# Changes to a minibinder against an alkylmercury lyase family protein

## The covered surface

The binder covers a stretch of β-strand and an adjoining helical, largely hydrophobic patch on its target, an alkylmercury lyase family protein from Actinomycetota. All structures and binding effects described here come from computation rather than experiment.

Target sequence: MDEHDLQLRRALLEAFAAGAPLPEADYRSLAAQHVVALDDDGRVLMAHPFANHTAGARVDCGGRTWWGNCAWDAFGIVAALGLQDATITAQGVTLPRDGDAVFGVLVPASHWWDDIAFT

Starting binder, 69 residues: QRYREYRGKITKVEKPSDDTYAISFFVKDEDLGEFNVTVYQDKNGNFSIESEKPIPDDNVSQMYLRPAN

Predicted complex (target, then binder):
């Protein structure tokens, strides 16, 4: 990633963090590098860990709200912003920051027989 | 395809570098016993797993996270 792309990405992430308008710029280079996702009009849809949509997960802290594309991204927002007492909500369910959780890893079909034998 | 689930306690949520996020788990598994796992995300949102015991990681782009109840 060249210096122009690094500065643009940082400005974009700072705008998400502040809840400010996103910079007017050409994001195609960042999208080609998979650090942003664009809609059909070339507008930023997502810049990890932030999302410009509300269909994924929300982070609430100090009267501020941020959005991530999924639950994992919401934890990324908490970490990136150093949020202390944030609430993470995905699909109407509050996720623990330091409590009991379940994570699932996808098992390809080629491994199902081995997994069944050990589980 | 199906998911293999691991139950544990989130022990740390941190940003180890400018480009990396990490969630650490203390897992209690019926078959593998007790062990630590850290799930990383890079600047692209790609997952990688560091685990004290072997767990499936062939397709880490498809992981989920939910409350234990």
């Amino acid at each position: 990633m060249d210096e122009h792309d690094l500065q643009l990405r940082r400005a974009l992430l700072e705008a998400f963090a502040a809840g400010a308008p996103l910079p007017e710029a050409d994001y195609r280079s960042l999208a080609a590098q998979h650090v942003v996702a664009l809609d059909d009009d070339g507008r930023v849809l997502m810049a990890h860990p932030f999302a410009n949509h509300t269909a994924g997960a929300r982070v609430d802290c100090g009267g501020r709200t941020w959005w991530g594309n999924c639950a994992w991204d919401a934890f990324g927002i908490v970490a990136a912003l150093g949020l202390q007492d944030a609430t993470i909500t995905a699909q109407g369910v509050t996720l623990p920051r330091d409590g009991d959780a379940v994570f699932g890893v996808l098992v390809p079909a080629s491994h199902w027989w081995d997994d069944i034998a050990f589980t | 395809q199906r998911y293999r689930e691991y139950r544990g306690k989130i022990t740390k949520v941190e940003k180890p570098s400018d480009d990396t996020y990490a969630i650490s788990f203390f897992v209690k598994d019926e078959d593998l016993g007790e062990f630590n796992v850290t799930v990383y995300q890079d600047k692209n949102g790609n997952f990688s797993i560091e685990s004290e015991k072997p767990i499936p990681d062939d397709n880490v782009s498809q992981m989920y996270l939910r409350p234990a109840n």

Binder strands 1 and 5 form backbone hydrogen bonds along the target strand running from D100 to L106. Nonpolar binder side chains cover target W72, F75 and F103, while a more polar rim meets target R9, H48 and D73. Each candidate is made from the current lead, initially the starting binder, and compared with it.

## The rim around target H48

The first candidate carries Q41E, in strand 3, and the change is predicted to be neutral. Binder Q41 hydrogen-bonds to target H48 and D73 and rests against H48 and W72. Glutamate keeps only the H48 interactions and brings a negative charge close to D73. These apparent costs do not explain the unchanged result, and the starting binder remains the current lead.

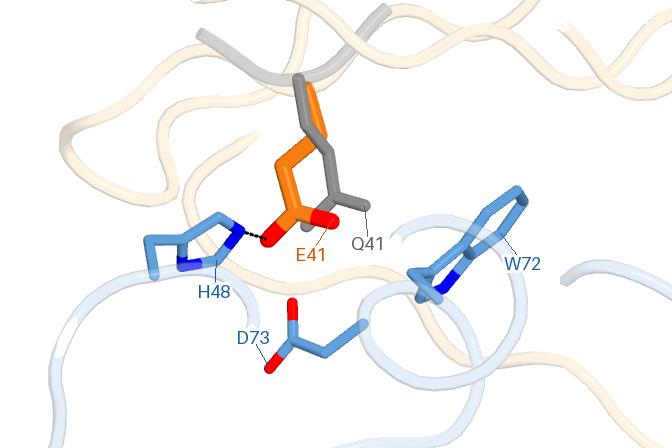
Q41E beside target H48, W72 and D73, with the old side chain in gray, the new one in orange and target residues in blue. Only one of the repeated predictions is pictured each time, with dashes for its possible hydrogen bonds; the discussion ignores those that don't recur across predictions.

With Y21W in strand 2 and I49R in strand 4, the modelled interface deteriorates. Tryptophan retains the tyrosine's contacts with target H48, P49 and G76 but loses A80. Binder I49 only grazes target V105, and arginine finds no stable partner. Binder N44 also loses its hydrogen bonds to the target backbone at Q33 and H34. Either the larger ring or the new charge could be responsible, and neither is kept.

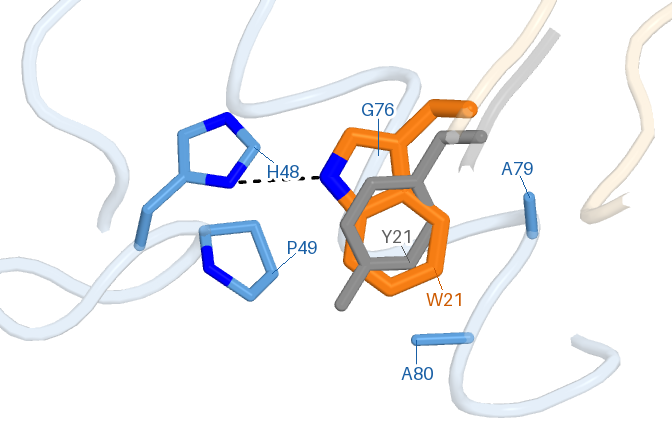
Y21W among target H48, P49, G76, A79 and A80.

## The paired strands and hydrophobic core

G8A, in strand 1, is predicted to be beneficial. The backbone hydrogen bond to target A101 persists, while elsewhere binder R2 gains contact with target F118 and binder K43 loses contact with target R9. The local contacts offer no clear explanation, although alanine may steady the strand because its backbone is less flexible than that of glycine. This candidate becomes the current lead.

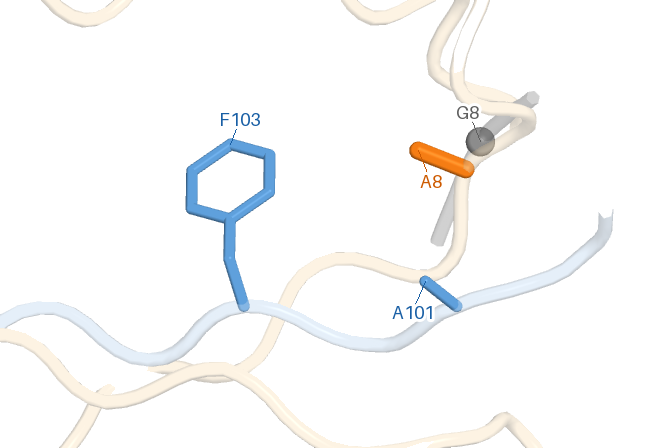
G8A next to target A101 and F103.

The next candidate combines V39I in strand 3 with Y64T in strand 5, and the modelled interface improves. Isoleucine, one carbon larger than valine, keeps the contact with target W72 and also reaches F103. Threonine preserves the backbone pairing with target G104 and replaces the tyrosine's packing there with a side-chain hydrogen bond to the G104 backbone. Fuller core packing and the added polar contact may both help, but their effects cannot be separated. Both changes are carried forward.

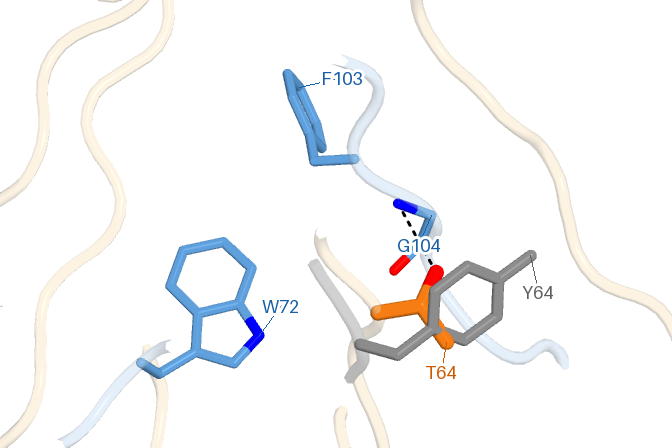
Y64T with target W72, F103 and G104.

I49T, in strand 4, is predicted to impair binding. In the current lead, binder I49 lies against target V105, whereas the shorter, polar threonine makes no lasting target contact. Binder S61 gains hydrogen bonding to target L106, but binder D58 loses contact with target H111. Together with the earlier arginine variant, this suggests that position 49 prefers a hydrophobic side chain, and isoleucine stays.

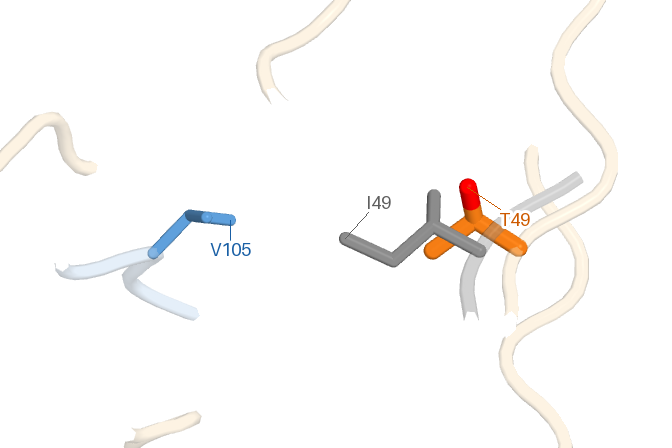
I49T near target V105.

I10A, in strand 1, is predicted to be strongly deleterious. Binder I10 sits among target F75, R97, D98 and A101, and its backbone hydrogen-bonds to G99. With alanine, the binder adopts a different pose in which this residue touches target F75 and W112. The larger side chain appears to anchor the strand in place, and it is retained.

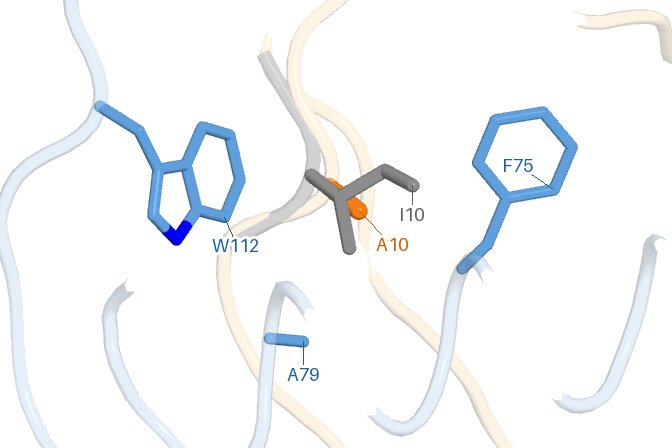
I10A with target F75, A79 and W112, the old binder superimposed on the new pose.

Y6K in strand 1, together with the loop change D19K, is predicted to impair binding severely. In the current lead, binder Y6 meets target F103 through both backbone and ring, and binder D19 forms a salt bridge with target R9. The candidate cannot be placed reliably on the target, so its contacts are unknown. Loss of aromatic packing and repulsion from R9 are both plausible causes, and the pair is discarded.

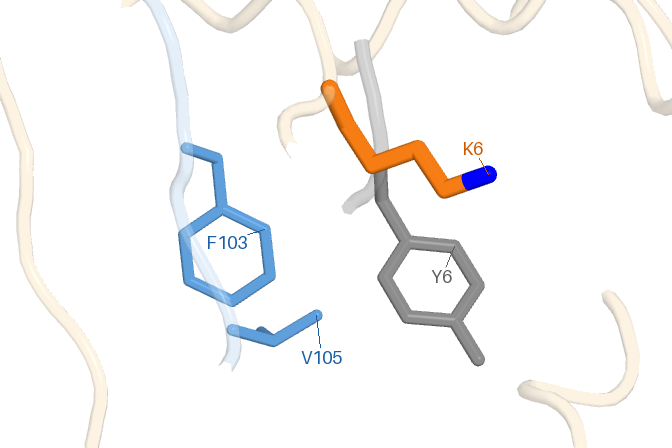
Y6K with target F103 and V105.

When Y6A is paired with R66K in strand 5, the modelled interface deteriorates sharply. Lysine reproduces the arginine's backbone bond and packing with target V102. Alanine keeps the backbone bond to target F103 but loses the side-chain contact, and binder I10 disengages from target G99 and A101. The missing ring is the likelier cause, although it is not tested alone. The current lead is unchanged.

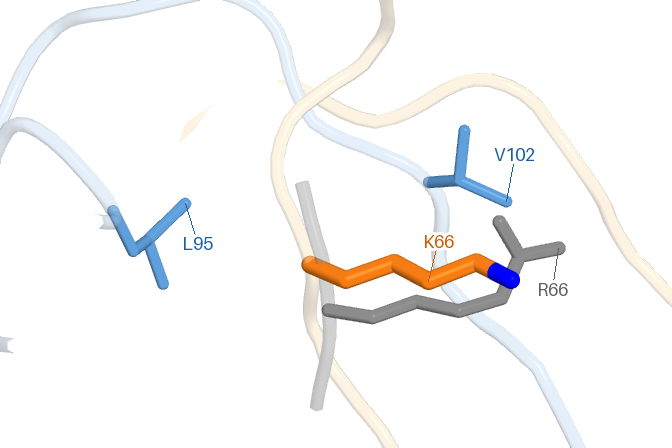
R66K beside target L95 and V102.

## The binder's N-terminus and the interface margins

Q1W, at the binder's N-terminus, is predicted to be deleterious. Glutamine touches target L106, and tryptophan extends that contact to V107 and P108. The contacts do not account for the result, which shows that a larger footprint need not be a better one. The change is dropped.

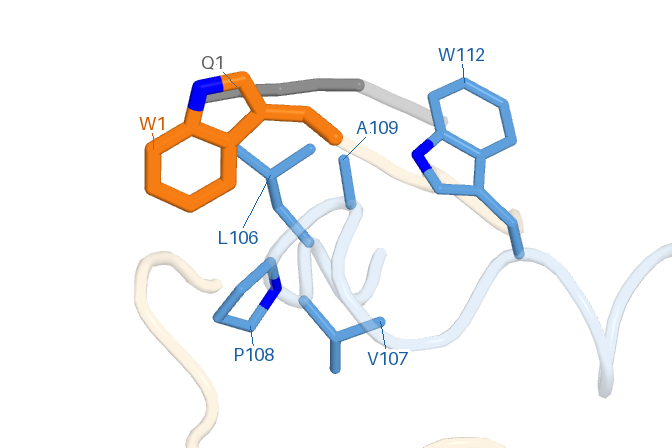
Q1W alongside target L106, V107, P108, A109 and W112.

A candidate with Y21D, the loop change D58H and T64V is predicted to impair binding. Aspartate at position 21 hydrogen-bonds to target H48, but gives up the ring's packing against H48, P49 and A80 and lies near the like-charged D73. Histidine at position 58 still touches target H111. Valine resembles threonine in shape but lacks the hydroxyl that bonds to target G104. Positions 21 and 64 therefore both offer explanations, and none of the changes is kept.

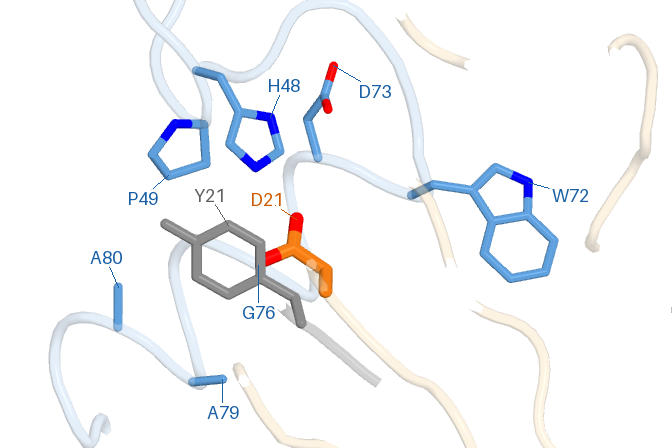
Y21D among target H48, P49, W72, D73, G76 and A80.

The modelled interface deteriorates with K9S in strand 1 and R66F in strand 5. Serine trades the lysine's hydrogen bond to the backbone of target D98 for one to D100. Phenylalanine maintains backbone pairing with target V102 but loses the arginine's side-chain contact, so greater hydrophobicity does not give closer packing here. Either change may contribute, and the current lead stands.

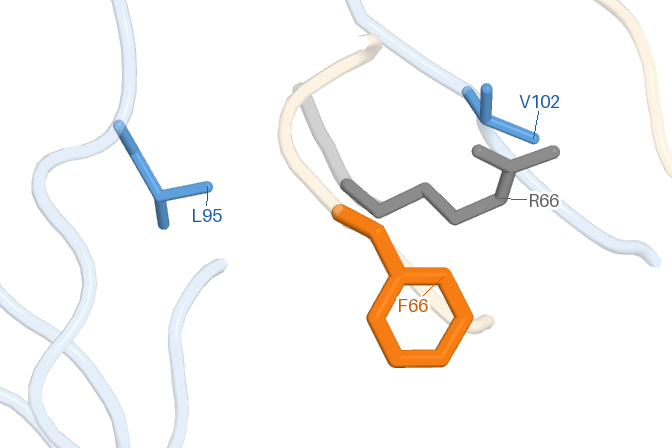
R66F beside target L95 and V102.

R2D in the N-terminal loop and Q62A in strand 5 are together predicted to be neutral. Position 2 keeps its backbone bond to target V107, and position 62 keeps both its backbone bond and its packing with target L106. Reliance on main-chain atoms may explain why such different side chains are tolerated. Neither change is adopted.

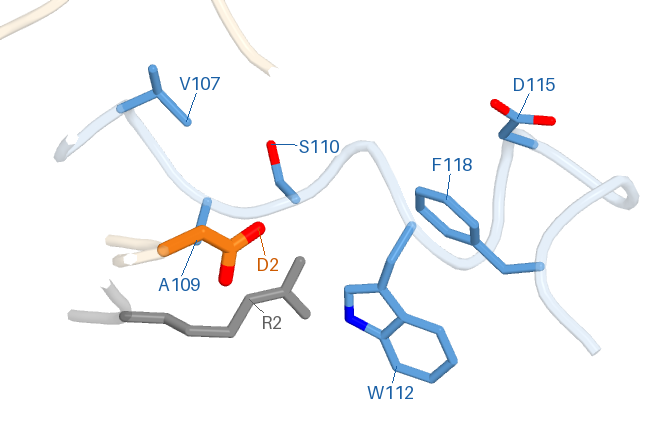
R2D near target V107, W112, D115 and F118.

## The strand edges and neighbouring loops

Y6T combined with Q62M is predicted to be strongly deleterious. Threonine at position 6 holds the backbone bond to target F103 without replacing the ring's packing. Methionine at position 62 touches target L106 but loses the backbone bond to it. Binder V37 and I49 also lose contact with target F103 and V105, respectively, which suggests a loosened core. Either substitution could contribute, and both are set aside.

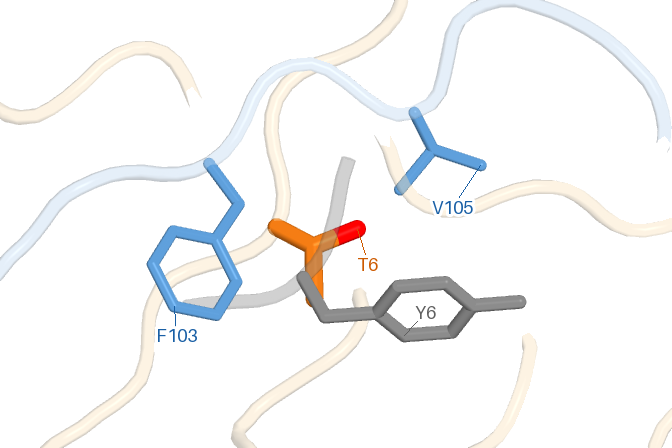
Y6T with target F103 and V105.

With the loop changes D18E and N59D, plus Q62G, the modelled interface improves. Binder D18 has no persistent partner, whereas the longer glutamate reaches target R10 and forms a salt bridge. Position 59 remains marginal, brushing target V105 and L106 instead of P108. Glycine at position 62 gives up packing against target L106 but preserves the backbone bond. The salt bridge is a plausible source of the gain, although no candidate isolates it. All three changes enter the current lead.

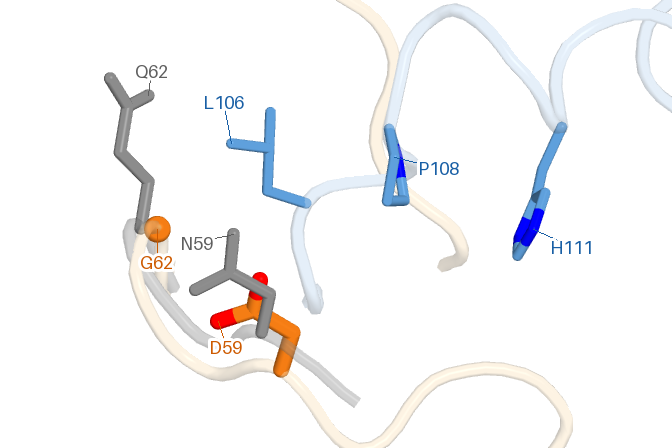
Q62G and N59D near target L106, P108 and H111.

K9N, accompanied by G45H in strand 4, is predicted to impair binding greatly. Asparagine replaces the lysine's contact with target G99 by a hydrogen bond to D100, the same partner that serine finds. Binder G45 scarcely meets target H48, whereas histidine presses against D73 and hydrogen-bonds to it. Nearby, binder Q41 and K43 lose their packing with target H48 and R9, respectively. Added bulk may disturb this rim, but K9N could share the responsibility, and neither is retained.

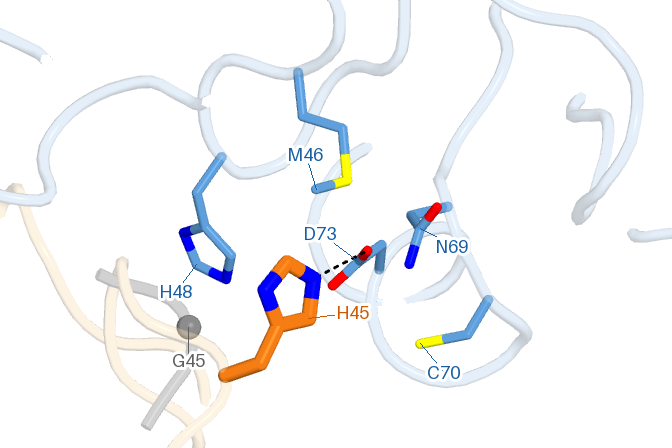
G45H among target M46, H48, N69, C70 and D73.

Y6E, A8V and G45A are introduced together, and the modelled interface deteriorates markedly. The pose shifts, so that binder positions 6 and 8 pair with target A90 and I88 instead of F103 and A101. Both lose their packing against F103, and alanine at position 45 has no consistent target contact. A charge at position 6 or extra bulk at position 8 may disfavor the original strand pairing. The candidate is not carried forward.

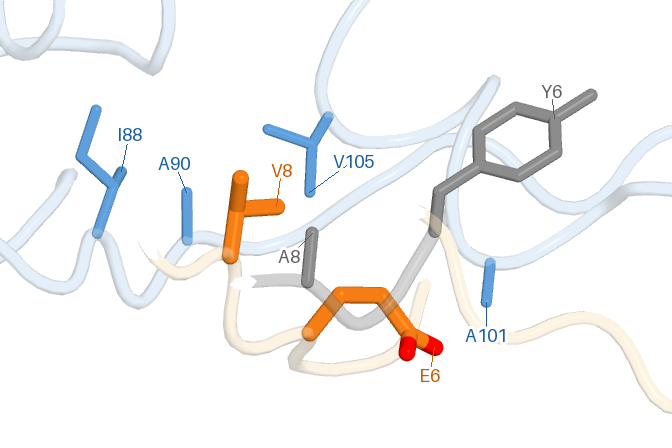
Y6E and A8V with target I88, A90, A101 and V105, the old binder superimposed on the new pose.

## The whole interface

The best design overall carries G8A, D18E, V39I, N59D, Q62G and Y64T. Its interface is modelled with confidence and is predicted to be far better than that of the starting binder.

Final sequence: QRYREYRAKITKVEKPSEDTYAISFFVKDEDLGEFNVTIYQDKNGNFSIESEKPIPDDDVSGMTLRPAN

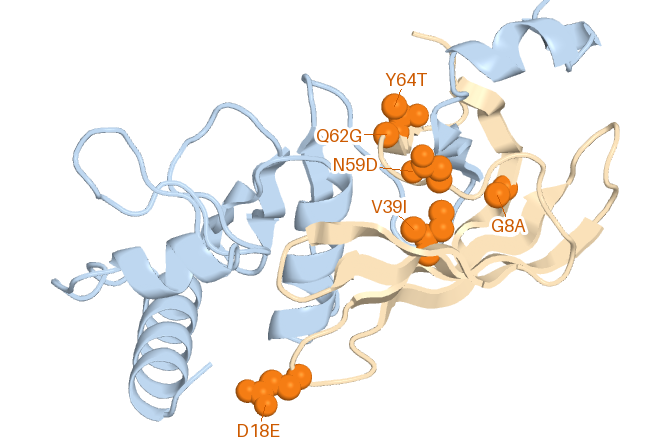
The final complex, with the target in pale blue, the binder in pale orange and side chains that differ from the start as orange spheres.

The predictions favor a binder that pairs strands 1 and 5 with the target backbone and covers target W72, F75, F103 and V105 with hydrophobic side chains. Single changes support isoleucine at binder positions 10 and 49 and alanine over glycine at position 8. An aromatic ring at position 6 also appears important, since every candidate lacking it fares much worse, although each carries other changes.

Combined changes lend less direct support to isoleucine at binder position 39, threonine at 64, tyrosine at 21, lysine at 9, glycine at 45, and acidic residues at 18 and 19 facing target R10 and R9. Position 62 can be small while its backbone stays paired. The predictions argue against shrinking the hydrophobic anchors, placing charges in the core, or adding large rings at positions 1, 45 and 66 merely to gain contact.